Student: The target is a DUF2187 family protein from Lactobacillales.

Target sequence: MKIEFITQTPFGTIISLDDFAPDSKVIGAYITVDGKTLHQIKGIAVELRTEILVNKTDKLIEGQEVKFLQVA

Starting minibinder: SLMMLAANVKRAFRIMMVPYRYTRREFEKVKSRTDSTGMERDFREVEKLIPKIRAILNKPNPSEKELNKADRLIQKALAILVKIFKQVEAAAQ

This is the structural model for those sequences.
């Protein structure tokens, strides 16, 4: 799935995805676009699982392919 | 177009709801360590706004004026949430 929108907020960086985030427990899990920098998921929208809050970053860009990484 | 405005306002509401749930969760972690009276009042204000926004967005064909009102309420809620979040961060130090 890909990043459609990025919204910078005082709470961190919110990404809007072009598909639904996984049904599994995602808060505390991670996303990555490059397999190197991991961005911890701090929150997710419940109305529609397309918005995710991570720590503030300038390393996420619209159009990037996102991978979800499980919490061990 | 009206369809694009509706989609944009609905996305803005989802974007607001993420910080709301996150800030509420972080507040609960620090609530016993600080004077929480002001933050509780501010959360109640946000929690009054949420159903007003939902009522507009759940209409089958909300007008441009209604959608602009929903957007203004979303921005008001976000401003209150920023204020709360700064206090939660300070209390978490």
């Amino acid at each position: 799935m890909k990043i459609e929108f990025i919204t910078q907020t005082p709470f961190g960086t919110i990404i809007s995805l072009d598909d639904f985030a996984p049904d599994s427990k995602v808060i505390g899990a991670y996303i990555t676009v490059d397999g190197k920098t991991l961005h911890q998921i701090k929150g997710i929208a419940v109305e529609l699982r397309t918005e995710i809050l991570v720590n503030k970053t300038d390393k996420l860009i619209e159009g990037q392919e996102v991978k979800f990484l499980q919490v061990a | 177009s009206l369809m694009m405005l509706a989609a944009n306002v609905k996305r803005a509401f989802r974007i607001m709801m993420v910080p709301y749930r996150y800030t509420r969760r972080e507040f609960e972690k620090v609530k016993s360590r600080t004077d929480s009276t002001g933050m509780e009042r501010d959360f109640r204000e946000v929690e009054k706004l949420i159903p007003k926004i939902r009522a507009i967005l759940n209409k089958p064909n909300p007008s441009e004026k209604e959608l602009n009102k929903a957007d203004r309420l979303i921005q008001k809620a976000l401003a209150i949430l920023v204020k709360i979040f700064k206090q939660v961060e300070a209390a978490a130090q």

All structures and outcomes here are computational predictions, plausible but not verified by measurement.

What happens with Val18Ile and Val82Phe in the binder?

Tutor: Val18, on helix 1, nestles against the target's Gly43, Ile44, Ala45, Glu51 and Leu53; Val82, on helix 3, meets target Pro10 and Phe11. The modelled interaction gets much weaker. Ile18 adds target Ile14, but binder Pro19 loses it, and Phe82 keeps only Pro10. Either larger side chain may disturb the fit.

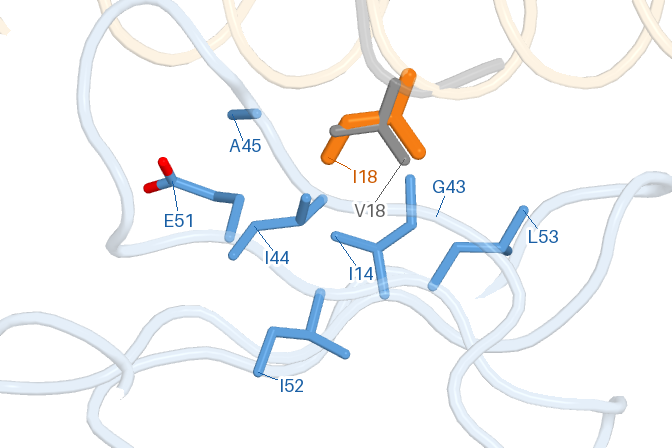
Val18Ile beside target Ile14, Gly43 to Ala45 and Glu51 to Leu53, with the old side chain gray, the new orange and target residues blue. Each close-up shows one of several predicted models, with close polar atoms joined by dashes; the text counts only contacts that most of the models share.

Student: What about the binder's Phe43Leu?

Tutor: Phe43, on helix 2, has no consistent contact with the target. This mutation is expected to reduce affinity. Leucine makes none either, so the contacts offer no explanation.

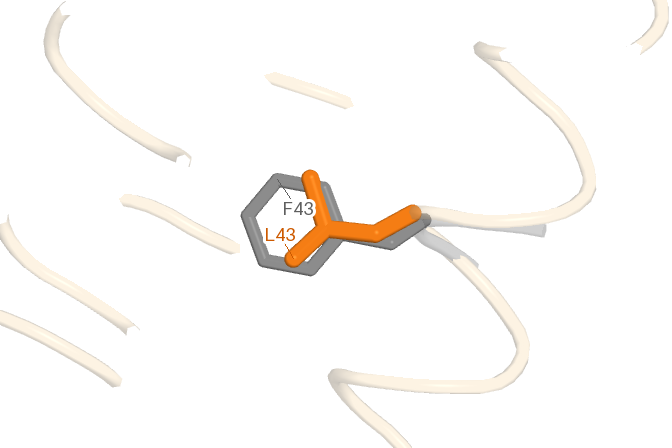
Phe43Leu, with no target residue near enough to draw.

Student: And Phe85Met, on helix 3?

Tutor: Phe85 rests against the target's Phe11. By the model, the variant is less likely to bind. Methionine still reaches Phe11, but binder Val18 loses target Ile44. A rigid ring may brace the interface better than a flexible chain.

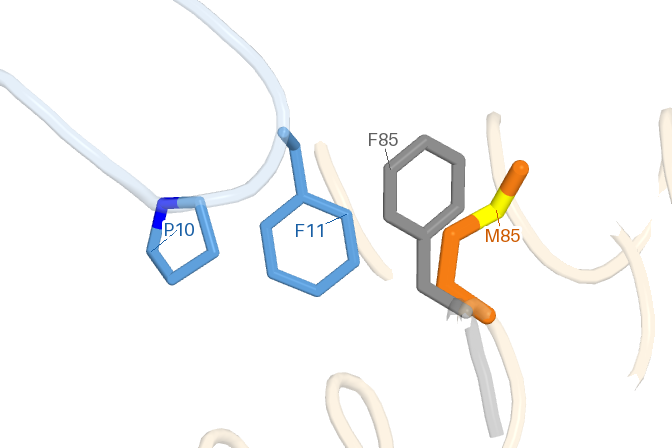
Phe85Met near target Pro10 and Phe11.

Student: Suppose we combine Val18Phe and Arg25Thr.

Tutor: Val18 sits against the target's strands, and Arg25, further along helix 1, hydrogen-bonds to the backbone of target Lys42. Predicted affinity falls sharply, and the model cannot place the binder with confidence. A ring may be too bulky at 18, though the mutations aren't separated.

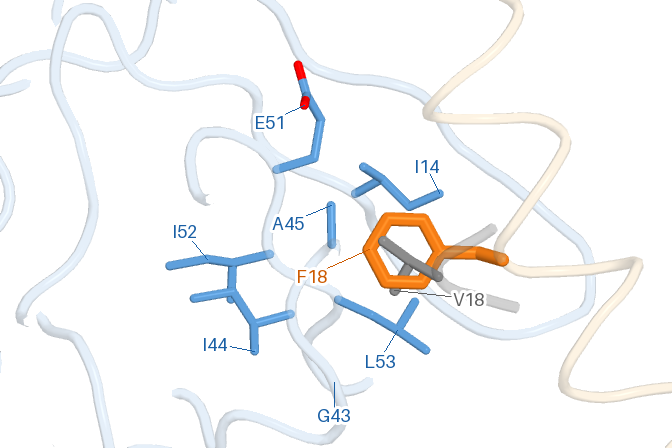
Val18Phe among target Ile14, Gly43 to Ala45 and Glu51 to Leu53.

Student: How does Pro19Lys fare?

Tutor: Pro19, in helix 1, touches the target's Phe11 and Ile14. The variant is far less likely to bind, by the model, and has no reliable docked arrangement. Burying a charge against those hydrophobic residues is probably costly.

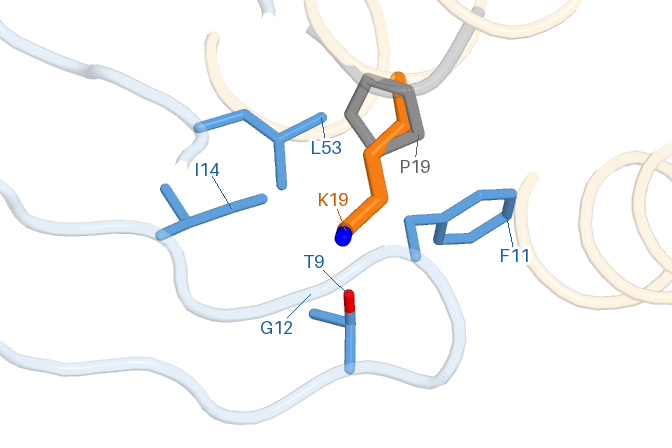
Pro19Lys laid onto the earlier design's pose, near target Thr9, Phe11, Gly12, Ile14 and Leu53.

Student: What do Arg14Gln and Val82Ile do?

Tutor: Arg14, on helix 1, lies against the target's Leu48 and Glu51, hydrogen-bonds to Thr50 and forms a salt bridge with Glu51. Val82 touches the target's Pro10–Phe11 loop. The pair is expected to reduce affinity greatly. Ile82 preserves its contacts, whereas Gln14 retains only packing against Glu51. Losing arginine's charge and reach is the likelier cause, though it isn't isolated.

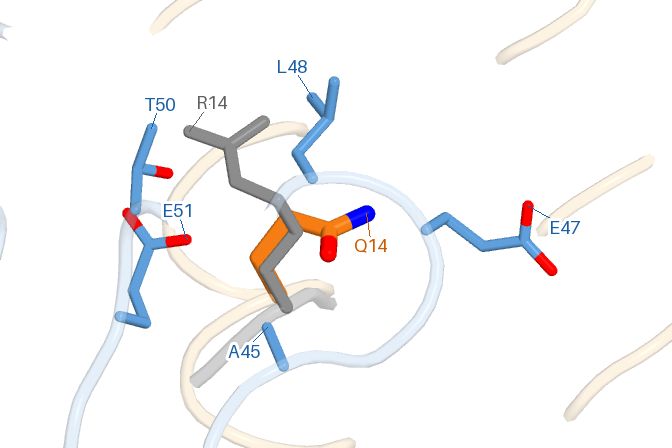
Arg14Gln beside target Ala45, Glu47, Leu48, Thr50 and Glu51.

Student: And Phe13Tyr with Ile15Leu, both on helix 1?

Tutor: Phe13 grazes the target's Glu47, while Ile15 lies on its Thr7 and Ile14. The modelled interaction hardly changes, so the starting design remains the incumbent. Tyr13 packs against Glu47 and hydrogen-bonds to it, and Leu15 keeps isoleucine's partners. The new bond may merely replace one with water.

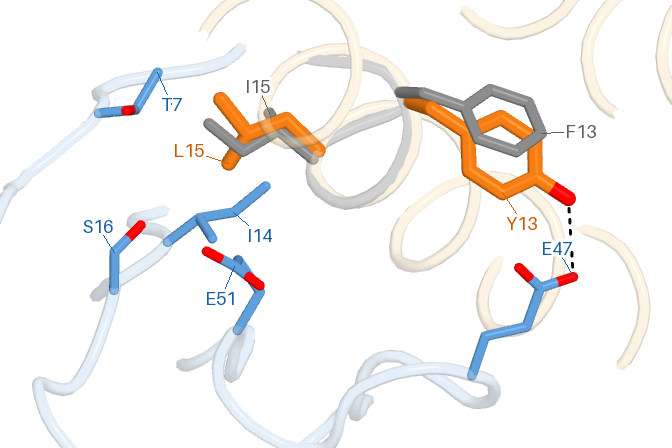
Ile15Leu and Phe13Tyr with target Thr7, Ile14, Ser16, Glu47 and Glu51.

Student: What comes of Leu81Phe?

Tutor: Leu81, on helix 3, leans on the target's Phe11. Binding becomes much less likely in the model, which settles on no trustworthy complex. The ring may crowd Phe11 or the binder's own helices.

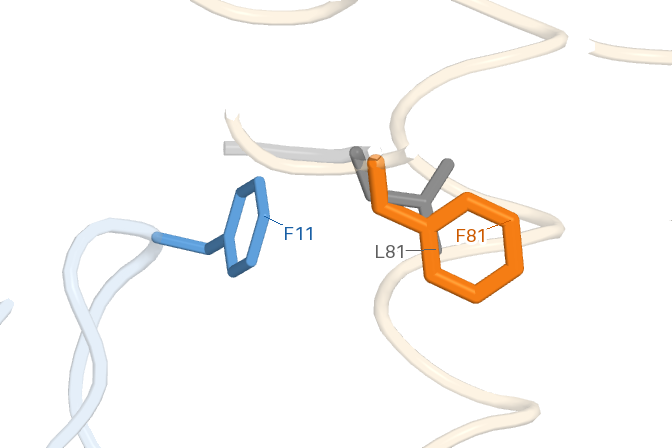
Leu81Phe next to target Phe11.

Student: How about Arg11Leu plus Tyr22Val?

Tutor: On helix 1, Arg11 lies against the target's Phe5, and Tyr22 against its Lys42 and Leu53. Expected affinity drops steeply, and the binder's placement becomes uncertain. Both replacements are shorter and may leave those surfaces uncovered; either could be responsible.

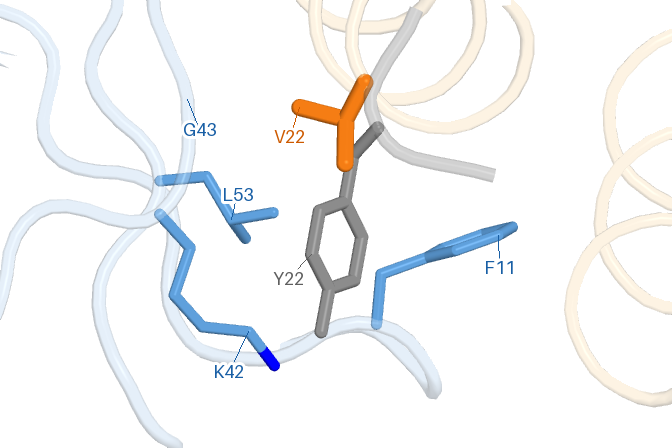
Tyr22Val near target Phe11, Lys42, Gly43 and Leu53.

Student: What does Arg25Lys do?

Tutor: Arg25 supplies the hydrogen bond to the target's Lys42 backbone. The variant is about as likely to bind as the incumbent, by the model, and isn't kept. Lysine only brushes target Ile27 and Lys42, while binder Arg21 gains a salt bridge to target Glu47. The lost bond seems either minor or compensated.

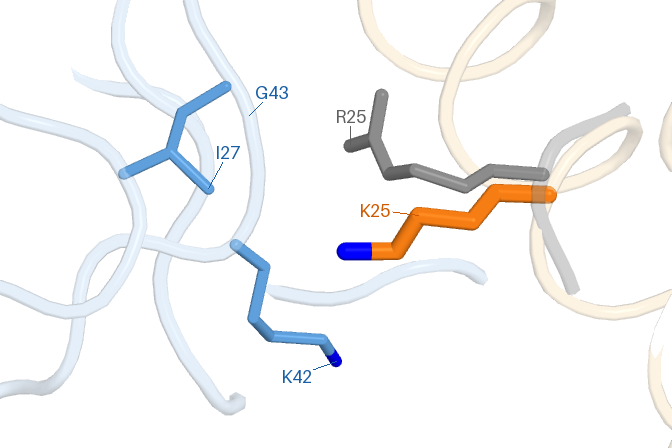
Arg25Lys near target Ile27, Lys42 and Gly43.

Student: And Pro19Met together with Arg54Gln?

Tutor: Pro19 contacts target Phe11 and Ile14; Arg54, on helix 2, forms a salt bridge with target Glu47. Predicted affinity is essentially unchanged, so the incumbent stays. Met19 keeps proline's partners and adds target Thr9. Gln54 lets go of Glu47, but binder Arg21 bridges to it and Met17 packs against it. Methionine's tolerance suggests that lysine's problem at 19 is charge more than length.

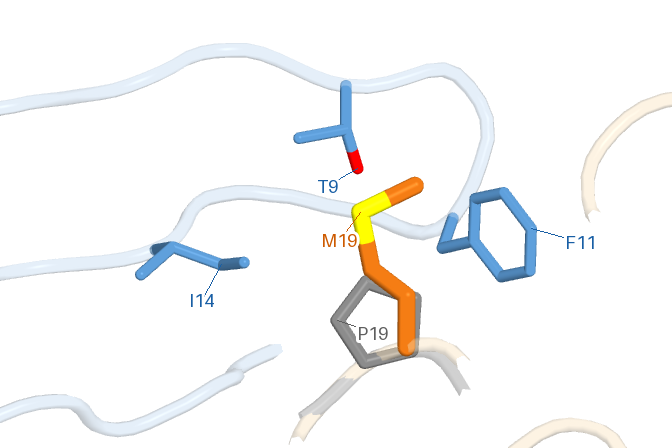
Pro19Met with target Thr9, Phe11 and Ile14.

Student: What about Val18Ile alone?

Tutor: Val18 touches target Gly43 to Ala45, Glu51 and Leu53. The modelled interaction weakens. Isoleucine has the same partners, and binder Arg21 even gains a salt bridge to target Glu47. The site appears too snug for an extra carbon. The larger loss in the earlier pair suggests Val82Phe also hurts.

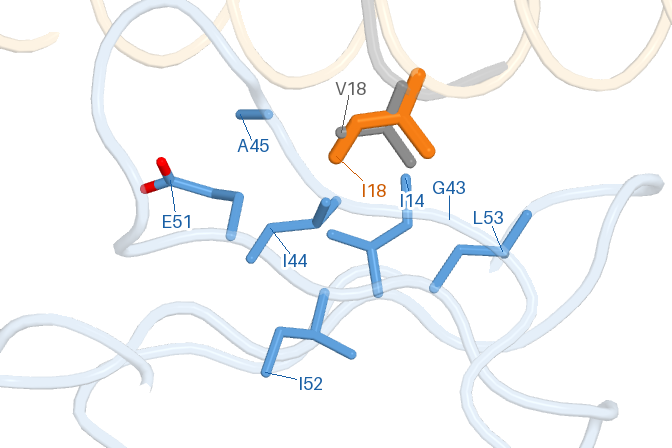
Val18Ile against target Ile14, Gly43 to Ala45 and Glu51 to Leu53.

Student: Then Arg11Ile?

Tutor: Arg11 rests on the target's Phe5. A large reduction in affinity is expected. Isoleucine still touches Phe5, but binder Ile15 loses target Ile14. Arginine's long chain and flat, charged tip may suit an aromatic ring better than a short, branched group, which would also fit the variant containing Arg11Leu.

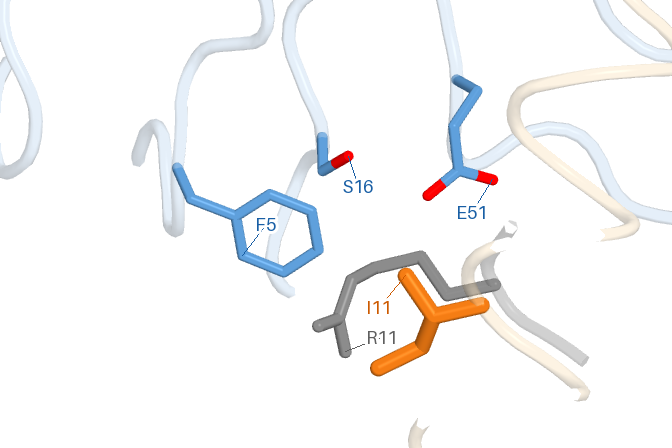
Arg11Ile near target Phe5, Ser16 and Glu51.

Student: What happens with Arg21Lys and Leu78Tyr?

Tutor: Arg21, on helix 1, packs against the target's Val46; Leu78, on helix 3, has no lasting target contact. The modelled interaction gets stronger, and this variant becomes the incumbent, carrying both mutations forward. Lys21 only skims Val46, while Tyr78 reaches target Phe11. Added aromatic packing is a plausible reason, but neither mutation is tested alone.

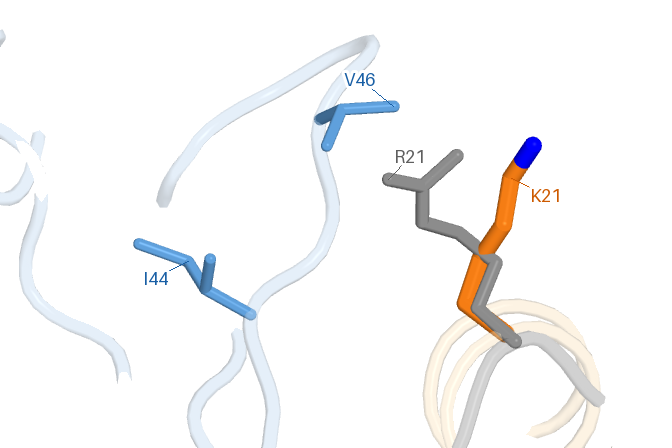
Arg21Lys beside target Ile44 and Val46.

Student: From there, how do Ile15Val and Val18Ile fare?

Tutor: Ile15 covers target Thr7 and Ile14, and Val18 occupies its site by Gly43 to Ala45. By the model, this variant is much less likely to bind than the incumbent. Ile18 keeps valine's contacts, but Val15 loses Thr7, and binder Arg14 loses its hydrogen bond to target Thr50. Shortening 15 probably compounds the crowding at 18.

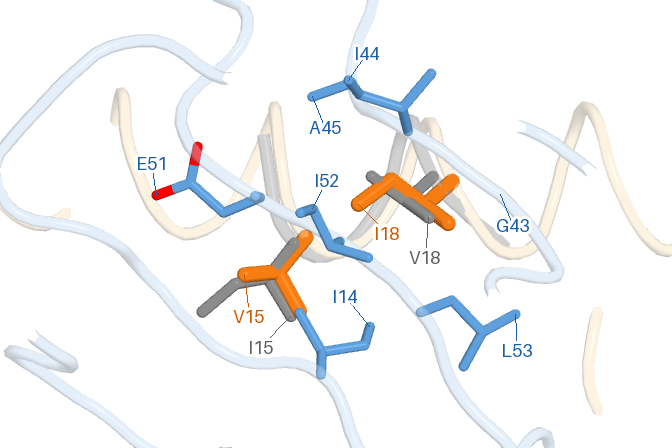
Val18Ile and Ile15Val with target Ile14, Gly43 to Ala45 and Glu51 to Leu53.

Student: And Pro19Ala?

Tutor: Pro19 sits against the target's Phe11 and Ile14. The mutation is expected to enhance affinity, and it joins the incumbent. Ala19 touches only Phe11, but binder Val18 now reaches target Ile14, and Tyr22 reaches Phe11. Alanine restores a helical backbone hydrogen-bond donor, and its small size may let its neighbours settle closer, which methionine might not allow.

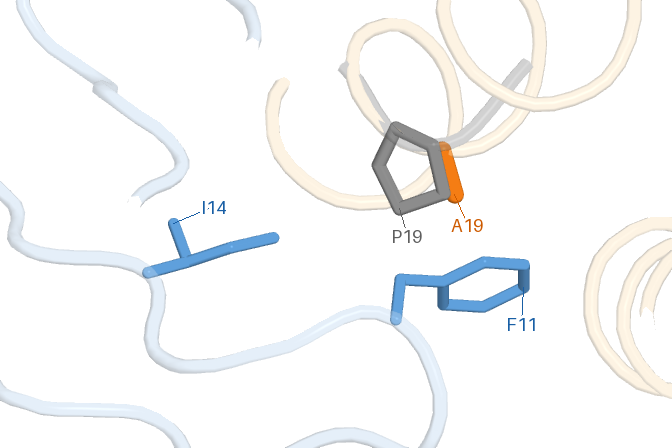
Pro19Ala with target Phe11 and Ile14.

Student: What about Arg25Leu with Tyr78Trp?

Tutor: Arg25 bonds to the target's Lys42 backbone, and Tyr78 packs against its Phe11. The modelled interaction stays about as strong, and neither mutation is kept. Leu25 has no regular target contact, while Trp78 holds Phe11 and adds Thr9. The changes may offset each other, or both positions may be tolerant.

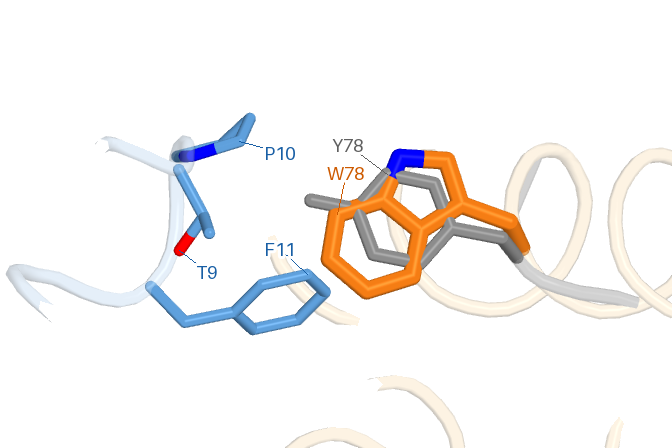
Tyr78Trp beside target Thr9, Pro10 and Phe11.

Student: Which design comes out best overall?

Tutor: The one carrying Pro19Ala, Arg21Lys and Leu78Tyr. By the model, it is far more likely to bind than the starting design, and its interface is confidently predicted.

Final sequence: SLMMLAANVKRAFRIMMVAYKYTRREFEKVKSRTDSTGMERDFREVEKLIPKIRAILNKPNPSEKELNKADRLIQKAYAILVKIFKQVEAAAQ

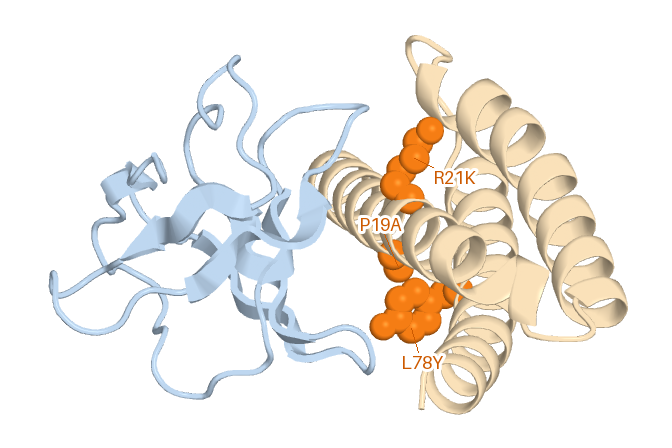
The final complex, with the target pale blue, the binder pale orange and side chains that differ from the start as orange spheres.

Student: So what does this target want from a binder?

Tutor: The predictions favor a closely fitted helix 1 across the target's strands. Binder position 18 needs valine's compact shape, and 19 does best with alanine. Position 15 suits isoleucine, or apparently leucine, against target Thr7 and Ile14. Keep binder Arg11 on target Phe5, and probably Arg14 for Thr50 and Glu51, and Tyr22 for Phe11, Lys42 and Leu53.

On helix 3, they favor hydrophobic cover for the target's Pro10–Phe11 loop: Phe85, a modest Val82, and tyrosine or tryptophan at 78. The polar contacts from binder positions 25 and 54 look more negotiable.

The model argues against extra bulk at 18, a positive charge at 19, phenylalanine at 81 and probably 82, and shortening 11 or, probably, 15. Even the binder's Phe43, away from the interface, is better retained than changed to leucine.